The target was the growth inhibitor PemK from Actinomycetota.

Target sequence: MRGEVFELRAPRGSRGHEQSGSRYVVVVQSDQLPLSTWLVAPTSTSARAASFRPEIQIGTTTTRVLAEQTAAVDPARLGGSVGFLSRDEIRRVDAALRIVLDL

Starting minibinder: MSEAEKAMKLLEEAAKKVNPDLPTAPVFFFEDGRYKLIQFDEKNSLIYVFTADKKGRVTVRKKSFEFLDQ

Co-folded model of the target and the binder:
Amino acid sequence: MRGEVFELRAPRGSRGHEQSGSRYVVVVQSDQLPLSTWLVAPTSTSARAASFRPEIQIGTTTTRVLAEQTAAVDPARLGGSVGFLSRDEIRRVDAALRIVLDL
Amino acid sequence: MSEAEKAMKLLEEAAKKVNPDLPTAPVFFFEDGRYKLIQFDEKNSLIYVFTADKKGRVTVRKKSFEFLDQ
């Protein structure tokens, strides 16, 4: 669902390494897509700040949504749902998408 | 080949001609009704937005930005 946050499943064979950057994706488009794919934007706690990288809260963690890295994924490859963005967070993500998609 | 597949292939080809070392991931945004591809050039602080039209032509917009390293 749009604005829903999912865990990203760990790649095969690399579980447990200290390369733990972002483990979450934000669903930016899902309801009306052809095919069974969703558009998601990854998050990263270590990414440099930019106007198209709004901050969101996941639990007690503040992270950045990397709107410029939005991609189509098969939702079967996502992990568990961890909640939804607030209304204000969704608005900021939408603004970021308009920048990076030249809308 | 479907219209979607043709558009995605054209976007990938156009992106490789401009930025051969950057990844390609064409997407469909229903709000715009167009297939698009975003390339992020972090080194040069540029975003490239490729858009496919219905005639199979690809346009590109190049946008500069600044990181907010505060």
């Amino acid at each position: 669902m749009r604005g829903e946050v999912f865990e990203l499943r760990a790649p095969r064979g690399s579980r447990g390494h200290e390369q733990s950057g972002s483990r979450y994706v934000v669903v930016v488009q899902s309801d009306q897509l052809p095919l069974s794919t969703w558009l998601v934007a990854p998050t990263s706690t270590s990414a440099r700040a930019a106007s198209f990288r709004p901050e969101i809260q996941i639990g007690t963690t503040t992270t950045r949504v990397l709107a410029e890295q939005t991609a189509a994924v098969d939702p079967a490859r996502l992990g568990g749902s961890v909640g939804f963005l607030s209304r204000d967070e969704i608005r900021r993500v939408d603004a970021a998408l308009r920048i990076v998609l030249d809308l | 080949m479907s219209e979607a597949e043709k558009a995605m292939k054209l976007l990938e080809e156009a992106a490789k001609k401009v930025n051969p070392d950057l990844p390609t991931a064409p997407v469909f945004f229903f709000e715009d009704g167009r297939y698009k591809l975003i390339q992020f050039d972090e080194k040069n602080s540029l975003i490239y937005v490729f858009t496919a039209d219905k005639k199979g032509r690809v346009t590109v917009r190049k946008k500069s930005f600044e990181f907010l390293d505060q």

Every structure described here was computed rather than measured, as was every gain, loss or lack of change in binding.

The first variant carried F40→V, in the binder's second strand, where the phenylalanine lay against target F52, R53 and E68. The substitution was expected to weaken binding. Valine still reached F52 and E68 but not R53, which formed a salt bridge with binder E42 instead, while E42 also came near the like charge of target E68. The smaller side chain probably covered this patch less well than the ring. The starting design remained the running best.

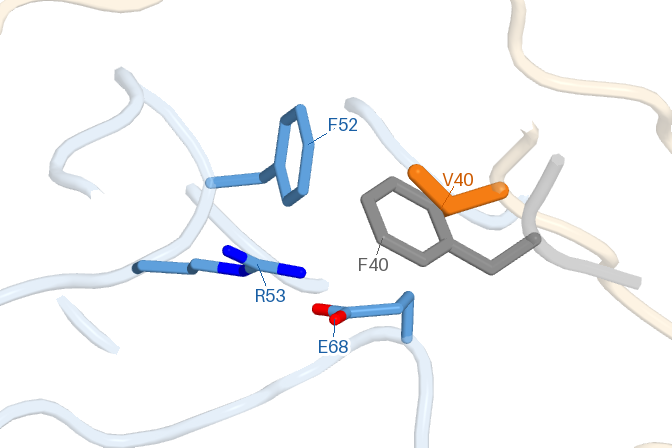
F40→V beside target F52, R53 and E68, with the old side chain in gray, the new one in orange and target residues in blue. These views use one predicted model apiece and draw its polar contacts as dashes; the text follows the consensus of the predictions, so the two can differ.

D32→E lengthened an acidic loop residue that only grazed target L103. This variant's predicted binding was on par with that of the running best, and it was not kept. The glutamate made no lasting contact, so the extra methylene apparently had little to act on.

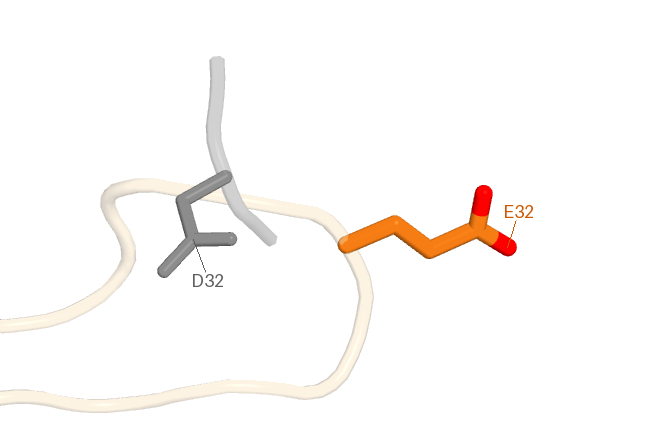
D32→E, with the old binder laid onto the new pose and no target residue near enough to draw.

E31→K reversed the charge of the neighboring loop residue, which brushed target Q29 and R98. The resulting binder matched the running best in predicted binding and was set aside. The lysine held no steady contact. Elsewhere, binder P26 met target L39 and T70, K36 met target L103, and F40 left target R53. Charge at this peripheral position seemed to matter little.

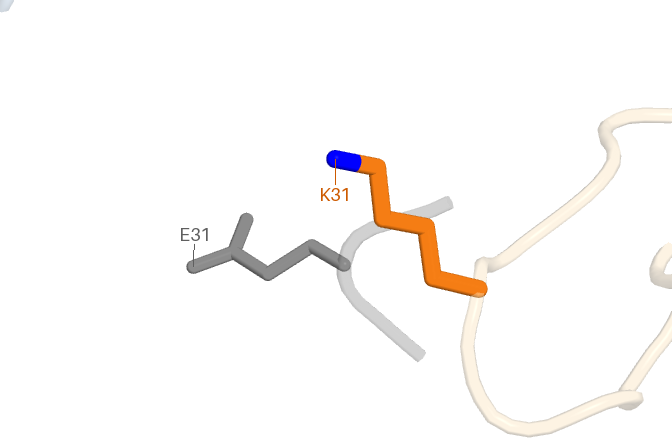
E31→K, with the old binder laid onto the new pose and no target residue in drawing range.

K63→I/L68→I changed two sites. In the binder's fourth strand, K63 had a salt bridge with target D102 and a hydrogen bond to the backbone of target I99. In the tail, L68 rested on target A49 and A50 and made a backbone hydrogen bond with A49. The pair was expected to improve binding, and it became the running best. I68 kept the leucine's contacts, whereas I63 only skimmed I99 and D102. The contacts did not explain the gain. Isoleucine's preference for strands may have helped, but neither substitution was tested alone.

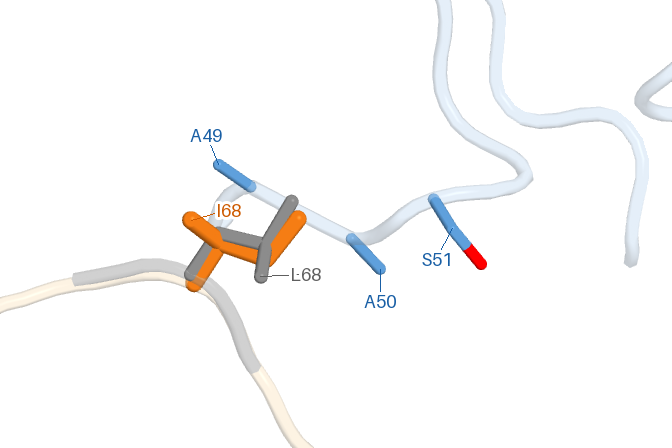
L68→I beside target A49, A50 and S51.

I38→T put a hydroxyl into the second strand, where the isoleucine packed against target V100 and L101. Modelled binding was weaker than that of the running best, so isoleucine stayed. Threonine hydrogen-bonded to the V100 backbone and still touched that residue, but it lost L101, and binder I47 lost target V100. The new polar bond probably could not repay the loss of nonpolar packing.

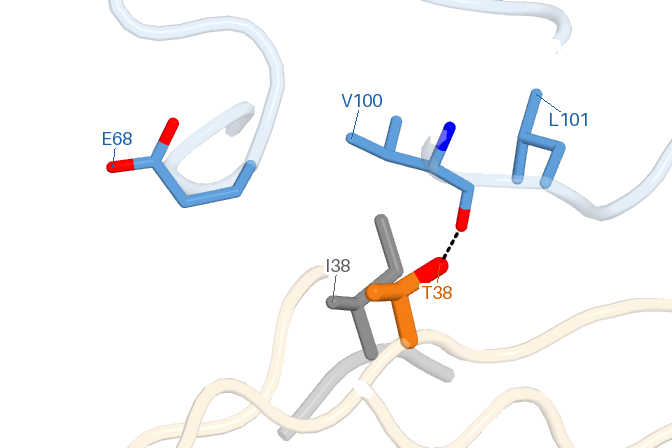
I38→T with target E68, V100 and L101.

Y35→E replaced a second-strand tyrosine that had no stable contact with the target. This binder underperformed the running best in the prediction and was dropped. Glutamate made no stable contact either, and the only addition was binder I38 touching target E68. The contacts left the decline unexplained, though the tyrosine may have supported the binder's own fold.

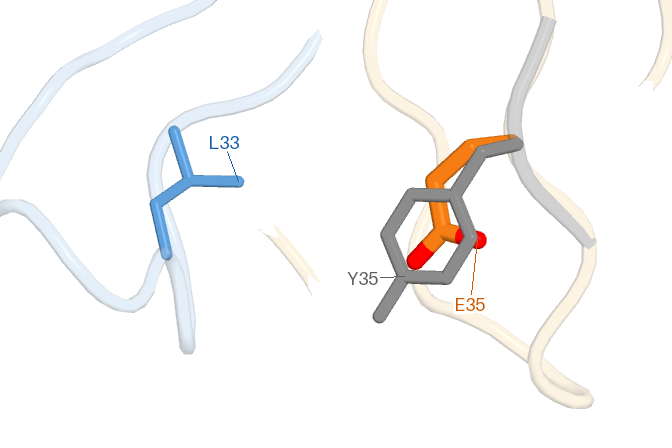
Y35→E near target L33.

E42→A/F65→Y altered two loop residues: E42 lightly touched target R48, and F65 packed against target F52. Together they were expected to weaken binding greatly, and neither was kept. The complex could not be modelled with confidence, leaving no new contacts to interpret. A hydroxyl might have disturbed the pairing of the two phenyl rings, but removing the glutamate could also have contributed.

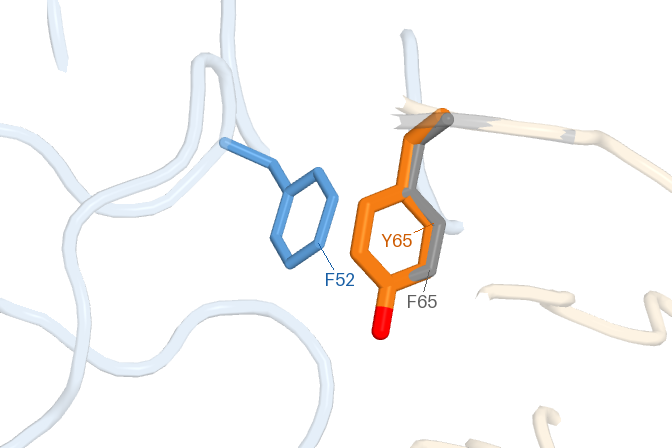
F65→Y near target F52, with the variant laid onto the earlier design's pose.

F30→G removed a first-strand side chain that lay on target L33. The variant's computed binding was far weaker than that of the running best, and phenylalanine was retained. Glycine had no persistent contact. Besides giving up a nonpolar contact, it likely loosened the strand, since glycine allows the backbone much more freedom.

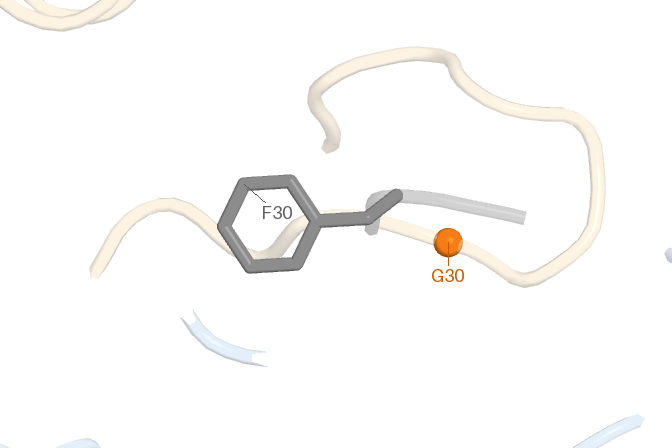
F30→G, with the old binder laid onto the new pose and no target residue close enough to show.

R61→N shortened and neutralized a fourth-strand residue that packed against target D102 and formed a salt bridge with it. The binder carrying it fell short of the running best in predicted binding and went no further. Asparagine still touched D102 and hydrogen-bonded to it. Binder F30 picked up target L39 and L103, and I38 picked up target E68, while I47 lost target V100. A neutral amide was probably a poorer partner for the aspartate, particularly with K63 already gone.

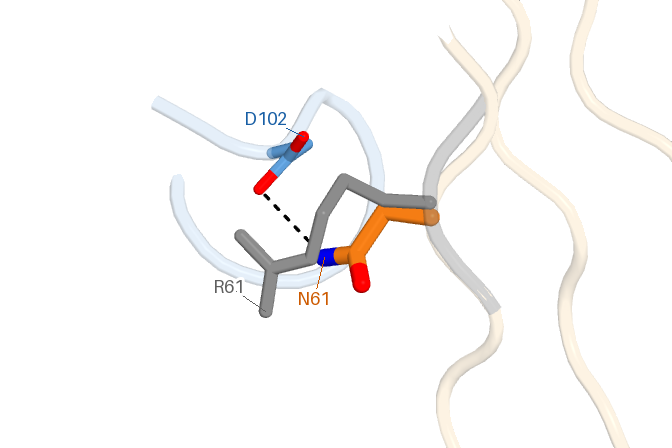
R61→N next to target D102.

P26→A fell in the loop before the first strand, where the proline had no steady hold on the target. It was expected to strengthen binding and was adopted into the running best. Alanine formed a backbone-to-backbone hydrogen bond with target T70 and nestled against target A71 and A72. Binder F28 also gained target L97, and F30 gained target L103. Proline lacks a backbone NH, so replacing it plausibly let this segment pair with the target's backbone while presenting only a methyl group.

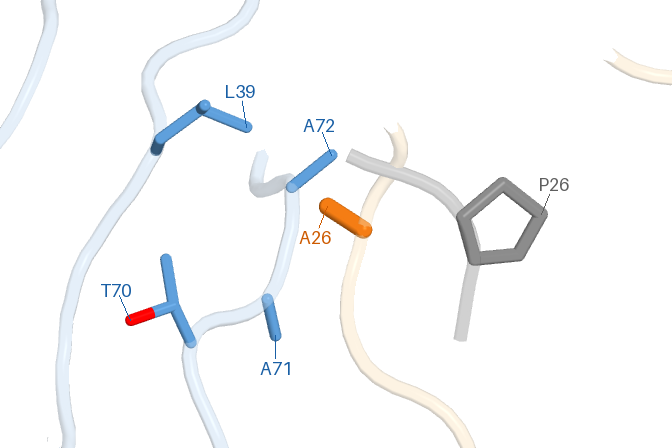
P26→A with target L39, T70, A71 and A72.

T24→P/S64→K changed a loop residue and a fourth-strand residue, neither in regular contact with the target. Predicted binding came out weaker than that of the running best, and both were discarded. The new residues also stayed clear of the target, so contacts offered no explanation. Proline may have constrained the loop leading to A26, but the two effects could not be separated.

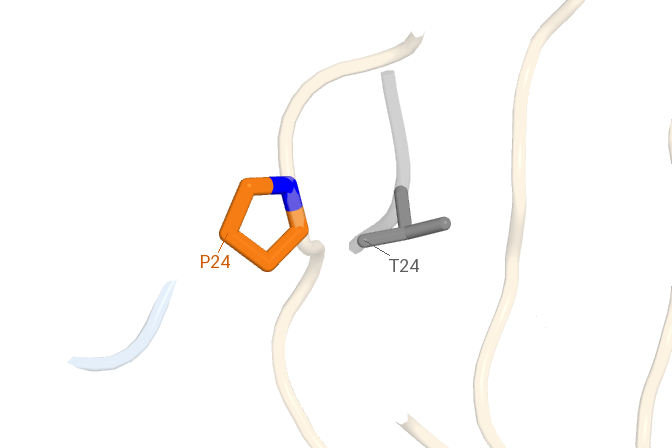
T24→P, with no target residue near enough to appear.

F65→M swapped the ring that rested on target F52 for a flexible, nonpolar chain. This binder was predicted to trail the running best by a wide margin and was not taken forward. No reliable bound structure emerged. Because this was a single substitution, it suggested that hydrophobicity alone was not enough at position 65 and that the flat phenyl ring mattered. That also fitted the earlier variant containing tyrosine, without establishing the cause there.

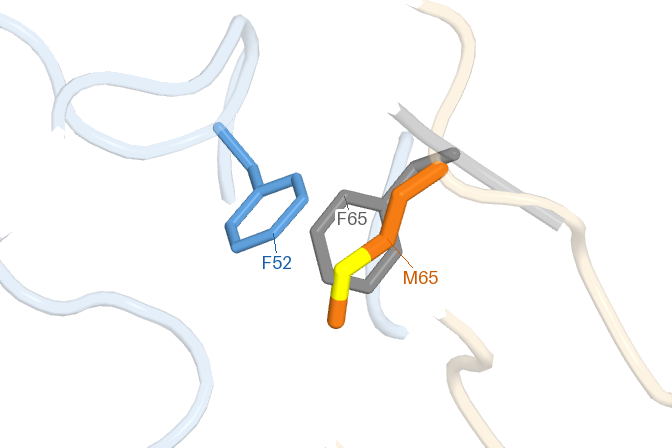
F65→M near target F52, with the variant laid onto the earlier design's pose.

A25→S added a hydroxyl to a loop residue that just reached target E68 and T70. It was expected to improve binding, and the variant became the running best. Serine touched the same two residues just as lightly. Farther along, binder F29 gained a backbone hydrogen bond to target Q29 and packed on target L33, while I47 lost target V100. The benefit was probably indirect, perhaps through better seating of the first strand.

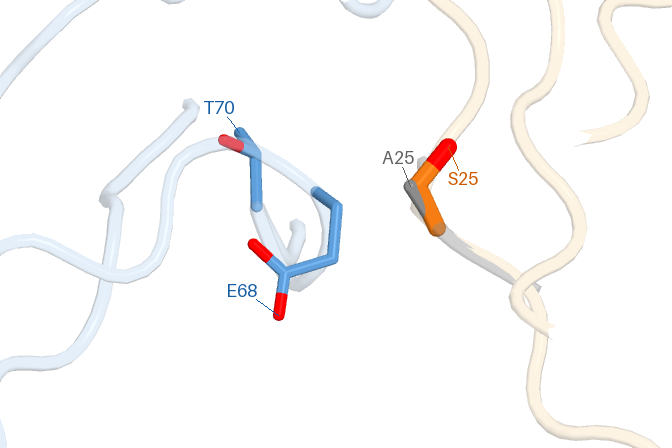
A25→S beside target E68 and T70.

F67→Y added a hydroxyl to the tail residue that leaned on target R48. Computed binding was about equal to that of the running best, so phenylalanine remained. Tyrosine packed on R48 too. Either ring can lie along an arginine side chain, and the hydroxyl apparently neither helped nor interfered.

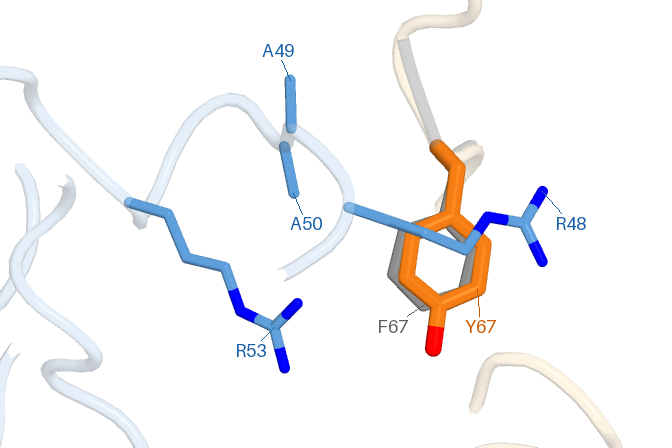
F67→Y with target R48, A49, A50 and R53.

A26→S modified the loop residue that bonded to the backbone of target T70 and packed on target A71 and A72. This binder performed far below the running best in the prediction, and alanine was kept. Serine preserved those contacts and added a hydrogen bond to the A72 backbone. Binder I47 regained target V100, and I38 lost target E68. These shifts did not account for so large a drop. Possibly the site was snug and nonpolar enough that burying a hydroxyl cost more than its bond returned.

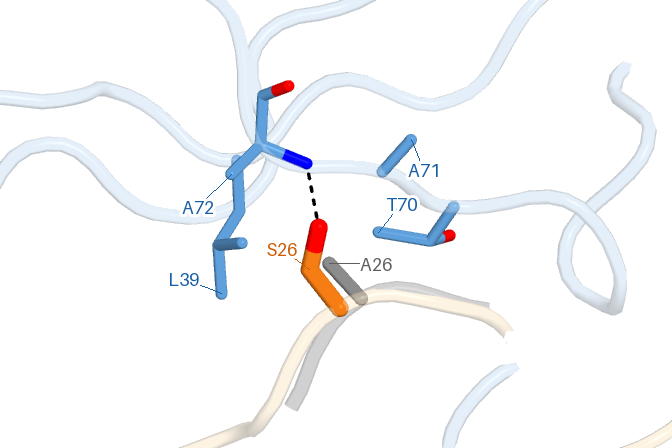
A26→S with target L39, T70, A71 and A72.

I68→E placed a charge in the binder's tail, where the isoleucine lay on target A49 and A50 and shared a backbone hydrogen bond with A49. It was expected to leave binding essentially unchanged and was not adopted. Glutamate kept all of this and added a hydrogen bond to the backbone of target S51. Leucine, isoleucine and glutamate all made the same backbone bond, which suggested that the main chain did most of the work here.

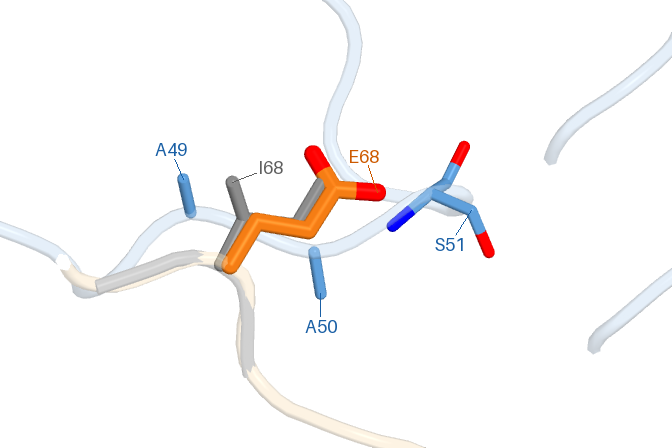
I68→E beside target A49, A50 and S51.

F30→Y/K36→F changed the first and second strands. F30 packed on target L103, while K36 lay along target L101 and L103 and hydrogen-bonded to the L101 backbone. Modelled binding was much weaker than that of the running best, and the pair was not kept. Y30 had no steady contact, and F36 retained the packing without the hydrogen bond. Binder A26 lost target A71 and A72, and F28 lost target T70, although S25 gained target Q69 and F40 regained target R53. The binder's edge seemed to have shifted, but neither substitution could be blamed alone.

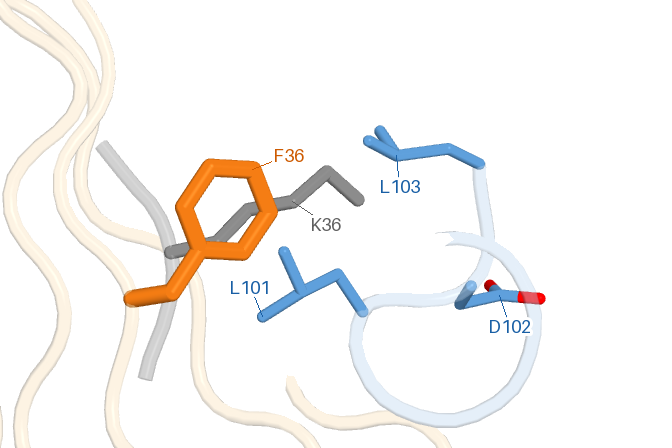
K36→F with target L101, D102 and L103.

The best design overall carried A25→S/P26→A/K63→I/L68→I. It was predicted to bind far better than the starting design, with a confidently modelled interface.

Final sequence: MSEAEKAMKLLEEAAKKVNPDLPTSAVFFFEDGRYKLIQFDEKNSLIYVFTADKKGRVTVRKISFEFIDQ

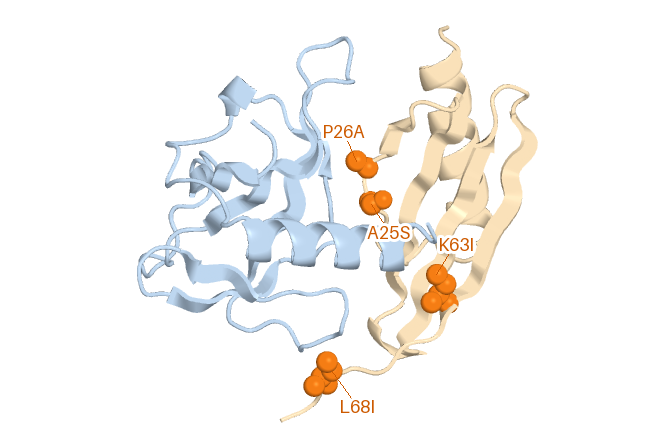
The final complex, with the target in pale blue, the binder in pale orange and the side chains that differ from the start as orange spheres.

The predictions favored a broad nonpolar binder face. Binder F28, I38 and V49 covered target L101 and nearby residues, F29 and F30 met target L33 and L103, and F40, I47 and F65 gathered around target F52. Phenylalanine was preferred at binder positions 30, 40 and 65, and isoleucine at 38. The smaller, more flexible or more polar replacements tried there all scored as weaker binders, alone or in combination.

Around that face, the models favored alanine at binder position 26, backbone-bonded to target T70, with serine at 25, and arginine at 61 opposite target D102. Lysine at 36 supplied a hydrogen bond to the target L101 backbone, though its value was never isolated. The tail held the target's R48 to A50 loop through an aromatic ring at 67, the backbone at 68 and a salt bridge from D69. Positions 31, 32, 67 and 68 tolerated the changes tried. The predictions argued against proline or serine at 26, against glutamate at 35, and against trading nonpolar packing for an extra hydrogen bond.